The target is a bacterial endoribonuclease L-PSP.

Target sequence: MSRDQERVQRIHSGGPWETEVGYSRAIRVGDRVLVSGTTAARGDDEPIPADAGQQARMAIETIATALEQAGAQLADVVRVRLFVVDLPVNGEAVLAAHGDTLGAVRPVISTLGVAALVDPRLKVEIEVEAIAGSGDVYEG

Starting nanobody, numbered sequentially along the chain: EVQLVESGGGLVQAGGSLGLSCSASGLIYGSYIMGWYRQAPGKQREFVARISRGGNTKYADTVKGRFTISRDNAKNTVYLQMNSLKPEDTAVYYCSSEVGPDVEYWGQGTLVTVSS

A model of the two together, with the target as the first chain:
């Protein structure tokens, strides 16, 4: 397919945020998969844990699900951005959670302190980019 | 702490009208999407209406033309005007606020009873 004719696959979260704000959980174009910023929030009155490391692990679980729906996997992740509220307090736990889940994948990574996320309970938001199939590549 | 508080529920005759309100406090940005859901005894909670900060609205088919949702962004308050009420509208009405993807808050609910 030419670049101009490449099909866009959208992965949906199913909530009103998608239509009212203009949001996709993830987008795949060719082999490139972009997953929106993801937090520990899971809707339906589900608790958000206070621990930033646990929040990061929950976010990565949700990201993994979105990648699978797009025909990719965590091993295909090539870029990670970590947005952390109160980075001096929460950063170590978030980086440990990243290391435990995506460390072996060795994506490029940015770790950034932010003033706030959309809800005061949230301490971390994670976005990733993947190239489907890149985890199958010869690792040298 | 974030709180959503509904008010305005009560008993009303079929064909009558009732106005509900819900105030949200404790949010960083205020509520971006506010809405109303309802739950009749023995039934699942169902969507009634929602409104974005920009004023875009959506209604369940069962209430279109009878219910009107509006909001006051300065007060973080959403309103539901219910006209031409039917006994089938009897339910506990819950206010909702979605402040981000899958980040939801719910009120305690207010009972609306429509007698025939």
């Amino acid at each position: 397919m030419s670049r101009d004719q490449e099909r866009v696959q959208r992965i949906h979260s199913g909530g009103p945020w998608e239509t009212e704000v203009g949001y996709s959980r993830a987008i795949r174009v060719g082999d490139r998969v972009l997953v929106s910023g993801t937090t520990a929030a899971r809707g339906d009155d589900e608790p958000i844990p206070a621990d930033a490391g646990q929040q990061a692990r929950m976010a990565i679980e949700t990201i993994a699900t979105a990648l699978e729906q797009a025909g990719a996997q965590l091993a295909d992740v090539v870029r990670v951005r970590l947005f952390v509220v109160d980075l001096p307090v929460n950063g170590e736990a978030v980086l440990a959670a990243h290391g435990d889940t995506l460390g072996a994948v060795r994506p490029v990574i940015s770790t950034l302190g932010v003033a706030a996320l959309v809800d005061p309970r949230l301490k971390v938001e994670i976005e990733v980019e993947a190239i489907a199939g890149s985890g199958d590549v010869y690792e040298g | 702490e974030v709180q959503l508080v509904e008010s305005g529920g009560g008993l009303v005759q079929a064909g009558g009208s009732l106005g509900l309100s819900c105030s949200a406090s404790g949010l960083i940005y205020g509520s971006y999407i506010m809405g109303w859901y309802r739950q009749a005894p023995g039934k699942q909670r169902e969507f009634v209406a929602r409104i974005s900060r920009g004023g875009n609205t959506k209604y369940a088919d069962t209430v279109k033309g009878r219910f009107t949702i509006s909001r006051d962004n300065a007060k973080n308050t959403v309103y539901l005007q219910m006209n031409s009420l039917k006994p089938e509208d009897t339910a506990v009405y819950y206010c909702s606020s979605e402040v981000g993807p899958d980040v939801e808050y719910w009120g305690q609910g207010t009972l609306v009873t429509v007698s025939s």

All structures and binding outcomes here are computer predictions, not measurements.

## Mutant 1: N56R

Binder N56, in CDR2, only grazes target E20. What does a longer, positively charged arginine do here?

Result: Predicted binding is unchanged, and the starting design remains the current lead. R56 forms a salt bridge with E20 and a hydrogen bond to its backbone, while binder Y29 loses contact with target V118. The gain and loss may offset each other.

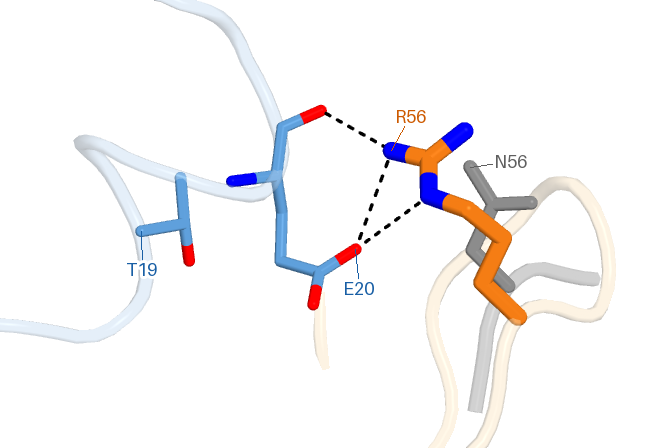
N56R near target T19 and E20, with the old side chain gray, the new one orange and target residues blue. These views use one predicted model apiece and draw its polar contacts as dashes; only those that persist from model to model count as bonds in the text.

## Mutant 2: I28V, P101N

Binder I28 in CDR1 rests on target P120, and P101 in CDR3 lies against target W17 and Y23. What happens when the first shrinks and the second turns polar?

Result: The mutant underperforms in silico and is dropped. It has no reliable modelled pose. Lost nonpolar contact or a more flexible CDR3 could be responsible, but the two mutations cannot be separated.

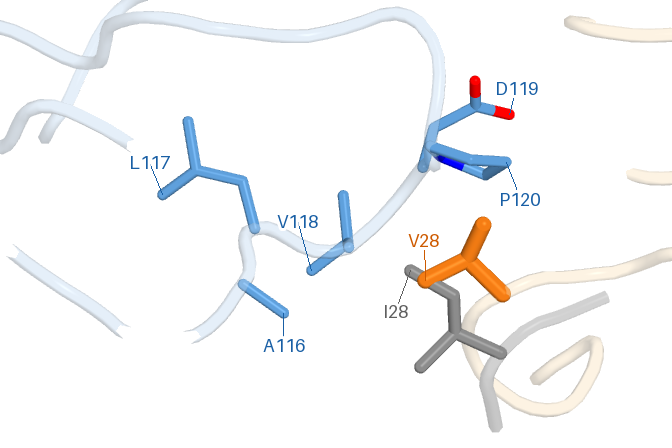
I28V overlaid on the earlier design's pose, with target residues A116 to P120.

## Mutant 3: I28W, Y105D

Binder I28 touches target P120, while Y105 in CDR3 lies against target D119 and R121 and hydrogen-bonds to both. How do tryptophan and aspartate fare in their places?

Result: Computed binding goes down, so neither is kept. The binder's placement is uncertain. Tryptophan might crowd the target loop, or aspartate might repel D119.

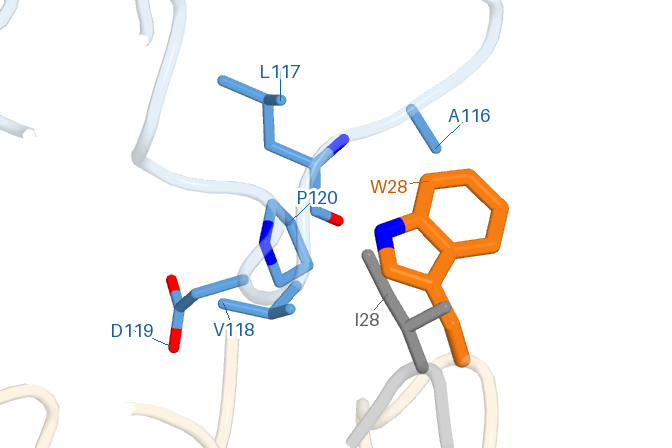
I28W beside target residues A116 to P120.

## Mutant 4: Y29W

In the binder's CDR1, Y29 leans on target V118. Does a larger aromatic side chain make a difference?

Result: The mutation is predicted to be tolerated, without a gain, and the current lead stays. W29 also meets V118, suggesting that either ring system can cover this nonpolar spot.

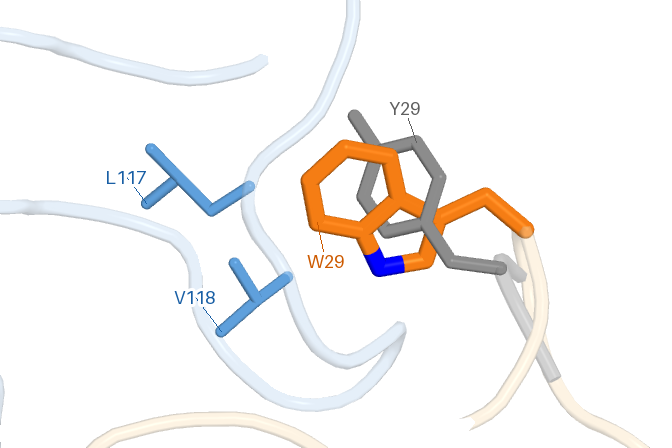
Y29W with target L117 and V118.

## Mutant 5: I28Y, Y32L, N56D, Y105L

Binder I28 contacts target P120, and Y32, also in CDR1, contacts target W17 and V21. Binder N56 skims target E20, and Y105 hydrogen-bonds to target D119 and R121. What follows from changing all four?

Result: Predicted affinity falls and the set is discarded, with no dependable pose to inspect. L105 cannot make side-chain hydrogen bonds and D56 might repel E20, though neither effect is isolated.

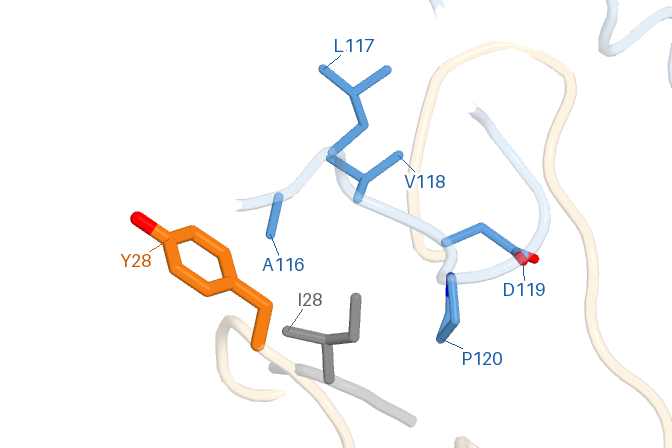
I28Y alongside target residues A116 to P120.

## Mutant 6: G100T

Binder G100, in CDR3, is just within reach of target W17 and V118. What is the effect of adding a small, branched side chain?

Result: Predicted binding is reduced, so glycine stays. No clear pose emerges. Threonine may lack room, or the loop may need a backbone shape that glycine adopts more easily.

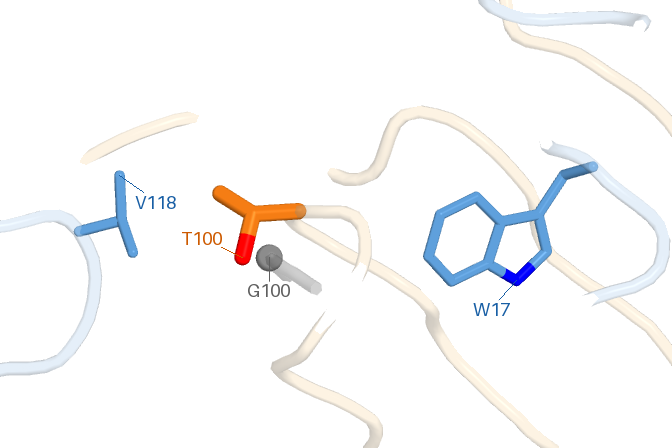
G100T with target W17 and V118.

## Mutant 7: G100K

Lysine is long, flexible and charged. How does it compare with binder G100, which brushes target W17 and V118?

Result: This mutation is also predicted to be damaging and is left behind, its contacts unresolved. That two such different side chains both underperform suggests a need for glycine's small size or backbone freedom.

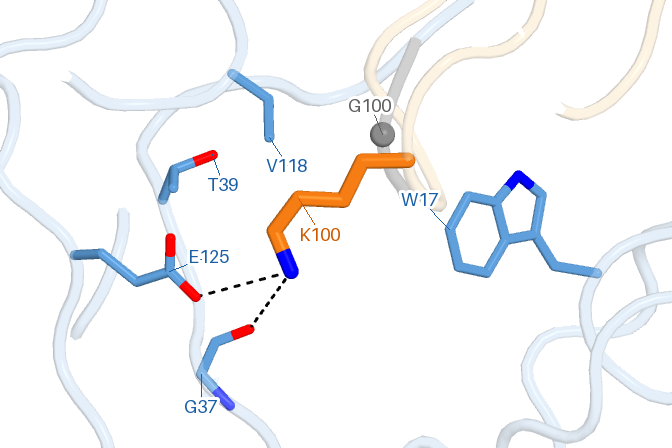
G100K among target W17, G37, T39, V118 and E125.

## Mutant 8: Y29I

Binder Y29 presents an aromatic ring to target V118. What if a branched aliphatic side chain takes its place?

Result: Computed binding goes down, and tyrosine is retained. The mutant cannot be placed with confidence. Since tryptophan is tolerated here, the position may favor an aromatic shape over hydrophobicity alone.

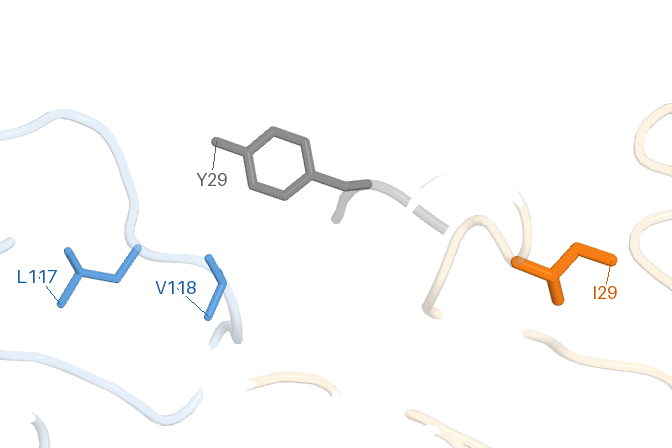
Y29I superimposed on the earlier design's pose, with target L117 and V118.

## Mutant 9: Y32I, N56R

Binder Y32 sits against target W17 and V21, and binder N56 lightly touches target E20. How does isoleucine at 32 combine with arginine at 56?

Result: Predicted affinity holds about level, and the pair is not adopted. I32 keeps only the W17 contact, R56 forms a salt bridge with E20, and binder W106 gains a hydrogen bond to target D44. The ring at 32 appears dispensable, at least alongside R56.

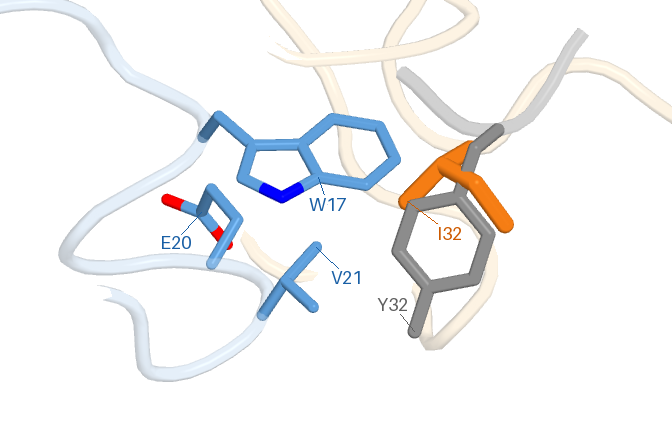
Y32I near target W17, E20 and V21.

## Mutant 10: R50Y, E98L

Binder R50 in CDR2 touches target P16 and forms a salt bridge with target E20. Binder E98 in CDR3 lies against target W17. What happens when both charges are removed?

Result: The mutant outperforms in silico and becomes the current lead. Y50 contacts P16 and E20 and hydrogen-bonds to the latter, while L98 covers P16 and W17. Binder N56 gains a hydrogen bond to E20, and binder W106 meets target D45. The proline and tryptophan of this target helix probably suit uncharged, more hydrophobic partners, although neither mutation can be credited alone.

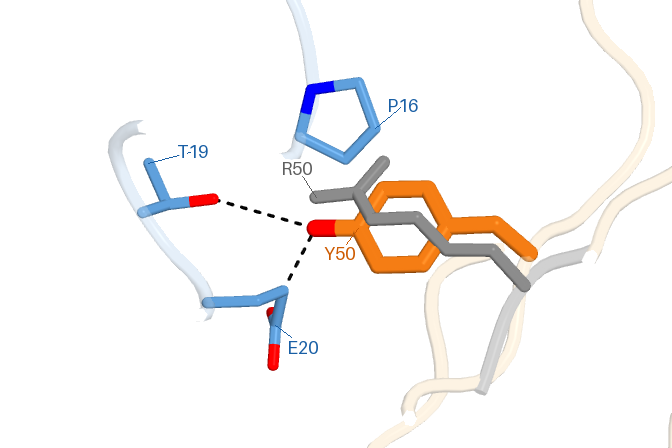
R50Y with target P16, T19 and E20.

## Mutant 11: Y29W, L98Y, P101Y, E104N

Binder Y29 touches target V118, L98 touches target P16 and W17, and P101 touches target W17 and Y23. Binder E104, in CDR3, meets target G43 and hydrogen-bonds to the backbone of target D44, close to that residue's negative charge. What do three aromatics and an amide do here?

Result: Computed binding is about the same, so the current lead stands. Y98 contacts target W17 and V21, and both Y98 and the backbone of Y101 hydrogen-bond to Y23. However, W29 has no stable contact, N104 only skims the target, and binder I33 and Y50 leave P16. Contacts seem to be traded without net benefit.

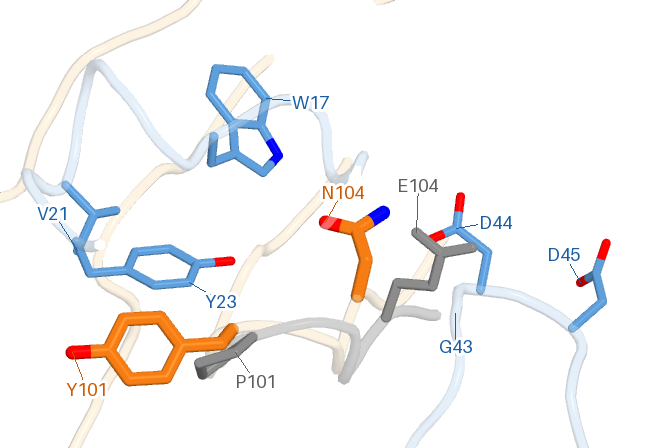
P101Y and E104N with target W17, V21, Y23, G43, D44 and D45.

## Mutant 12: Y29K, Y50G, L98E, D102S

Binder Y29 meets target V118, while Y50 and L98 together cover target P16, W17 and E20. Binder D102, in CDR3, has a salt bridge to target R25, contacts with target A41 and R42, and a backbone hydrogen bond to target G43. How does the design respond to replacing these four?

Result: Predicted affinity falls sharply, and the mutant is set aside with no trustworthy pose. Removing two rings, a leucine and the charge facing R25 plausibly weakens several patches at once, in unknown proportions.

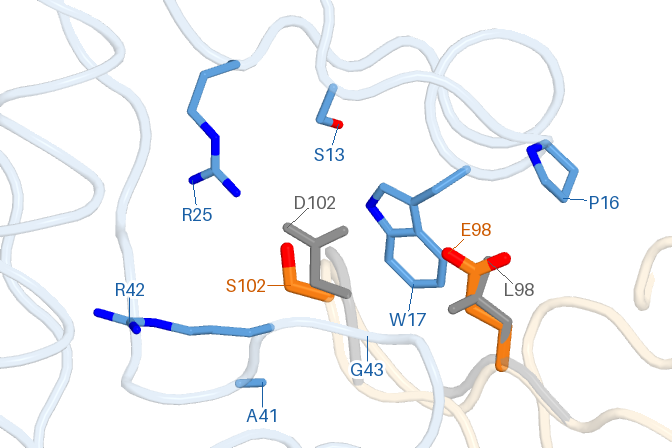
D102S and L98E overlaid on the earlier design's pose, with target S13, P16, W17, R25, A41, R42 and G43.

## Mutant 13: V103T

Binder V103, in CDR3, nestles among target A41, D119 and L122. Does a polar side chain of similar shape change anything?

Result: Predicted binding is essentially unchanged, and valine stays. T103 keeps only D119, binder E104 lets go of target G43 and D44, and binder W106 leaves target D45. The contacts do not explain why these losses cost so little.

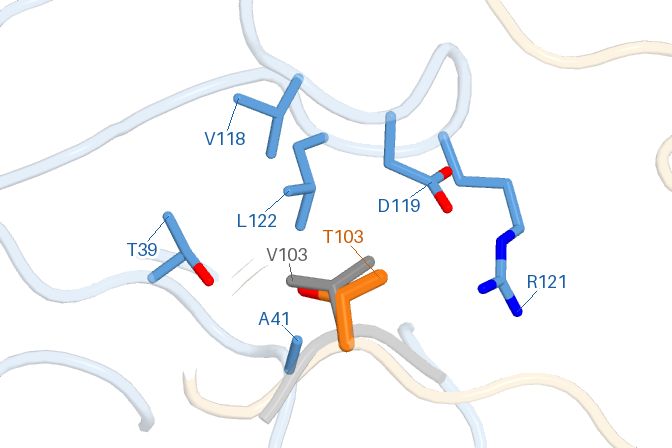
V103T among target T39, A41, V118, D119, R121 and L122.

## Mutant 14: E104Y

Binder E104 touches target G43 and hydrogen-bonds to the backbone of target D44, with the two acidic side chains close together. What does tyrosine do in this setting?

Result: Predicted affinity rises, and Y104 joins the current lead. It keeps the G43 contact and hydrogen-bonds through its backbone to target R121, while binder Y32 loses target V21. Relief of charge repulsion may contribute. Mutant 11 also removes this charge, among other changes, without a gain, so the ring may matter too.

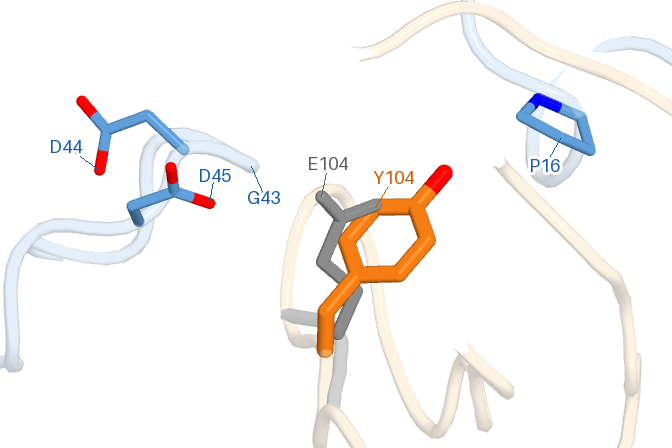
E104Y with target P16, G43, D44 and D45.

## Mutant 15: Y32Q, Y50L, L98W, V99I

Binder Y32, Y50 and L98 share the target patch of P16, W17 and E20, while V99 in CDR3 touches target D119. What comes of reshaping these four side chains?

Result: The mutant underperforms in silico and is not kept. The binder shifts, bringing its Y37 and F47 against W17. W98 reaches target V21 and Y23, but Q32 has no lasting contact and L50 lacks the hydrogen bond to E20. Binder I33 loses P16 and E20, and binder R45 loses its salt bridge to target D45. The new contacts apparently fail to repay these losses.

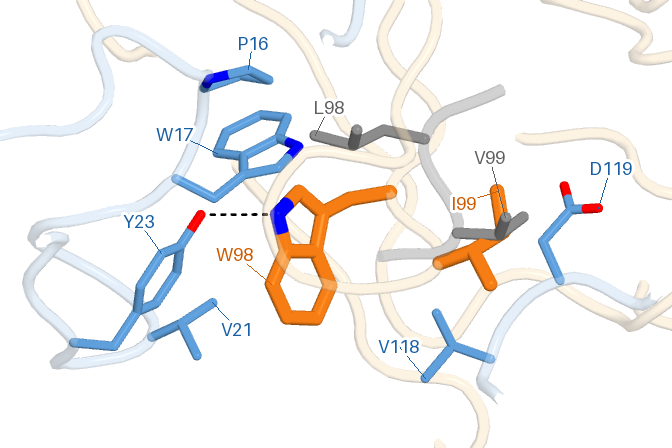
L98W and V99I with target P16, W17, V21, Y23, V118 and D119.

## Mutant 16: Y105N

Binder Y105 both rests against and hydrogen-bonds to target D119 and R121. How does a small amide compare?

Result: The swap is predicted to be tolerated, leaving the current lead in place. N105 hydrogen-bonds to both partners without the ring's packing. Nearby, binder V2 gains target P120, and binder I28 gains D119 as V99 loses it. Hydrogen bonding may matter more than bulk here.

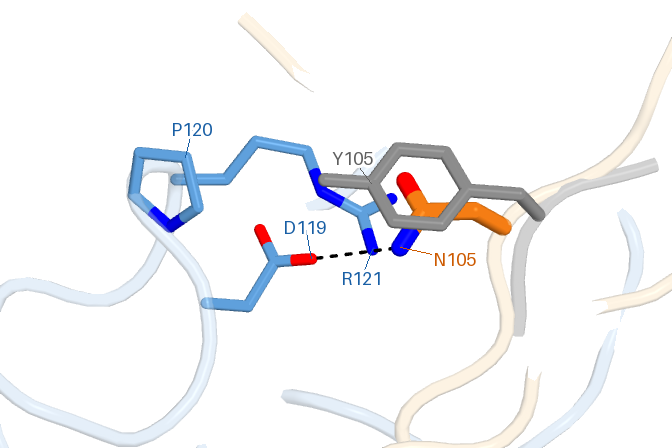
Y105N beside target D119, P120 and R121.

## Mutant 17: Y32P, G54N, N56R, Y105N

Binder Y32 touches target W17, and G54 in CDR2 has no consistent target partner. Binder N56 hydrogen-bonds to target E20, and Y105 to target D119 and R121. What happens when two familiar mutations join two new ones?

Result: Computed binding goes up, and all four enter the current lead. P32 keeps W17, R56 forms a salt bridge with E20, N105 retains its hydrogen bonds, and N54 stays unengaged. Binder V2 and I28 add contacts along target V118 to P120, while binder S52, V99 and D102 lose some packing. N56R and Y105N are each neutral alone in earlier designs, so the gain may come from the other mutations or from the combination.

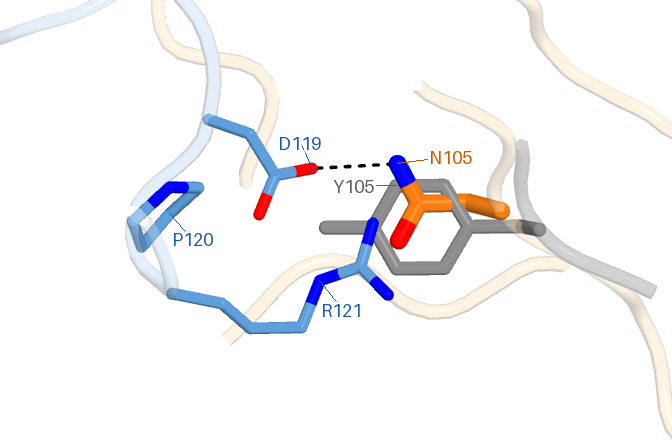
Y105N with target D119, P120 and R121.

## Mutant 18: R53V

Binder R53, in CDR2, makes no persistent contact with the target. Does exchanging it for valine matter?

Result: Predicted binding is improved, and this mutant becomes the current lead. V53 does not engage the target either, so contacts offer no explanation. An indirect effect on loop shape or overall charge is possible.

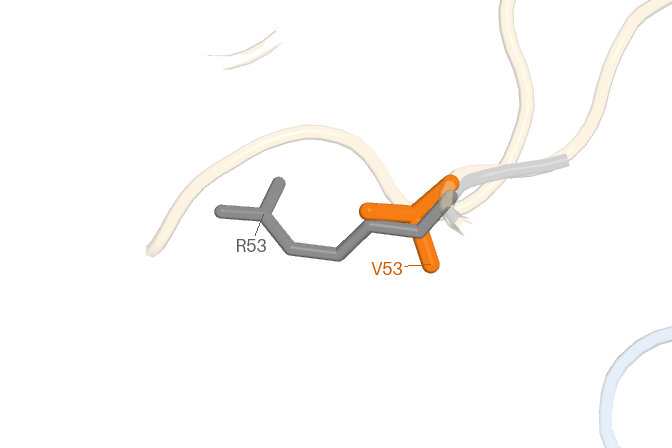
R53V, with no target residue near enough to be drawn.

## What the predictions favor

Mutant 18 is the best design overall. It carries Y32P, R50Y, R53V, G54N, N56R, E98L, E104Y and Y105N, has a confidently modelled interface, and far outperforms the starting nanobody in silico.

Final sequence: EVQLVESGGGLVQAGGSLGLSCSASGLIYGSPIMGWYRQAPGKQREFVAYISVNGRTKYADTVKGRFTISRDNAKNTVYLQMNSLKPEDTAVYYCSSLVGPDVYNWGQGTLVTVSS

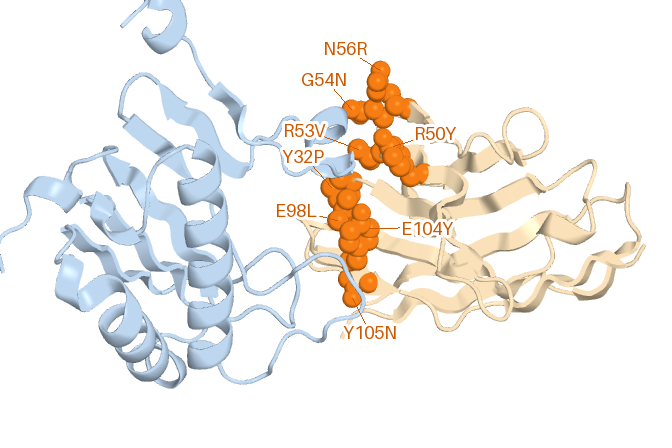
The final complex, with the target pale blue, the binder pale orange and side chains that differ from the start as orange spheres.

Around target P16 and W17, the predictions favor a largely nonpolar binder surface, supplied by P32, I33, Y50, L98 and P101. Tyrosine at 50 with leucine at 98 is preferred to the original charged pair. Neighboring target E20 takes a hydrogen bond from Y50 and a salt bridge from R56, although that bridge alone brings no predicted gain.

Along the target loop from V118 to L122, the favored binder has nonpolar I28, V99 and V103, an aromatic at 29, and a neutral hydrogen-bonding residue, tyrosine or asparagine, at 105. Threonine is tolerated at 103. Binder D102 offers an acid to target R25, whereas at 104, near target D44, tyrosine is preferred to glutamate. Away from the contacts, valine is favored over arginine at binder position 53.

The predictions argue most directly against replacing binder G100 with threonine or lysine, and against isoleucine at 29. On evidence from combined mutations only, they also discourage replacing I28, putting aspartate or leucine at 105, and stripping Y29, Y50, L98 and D102 together.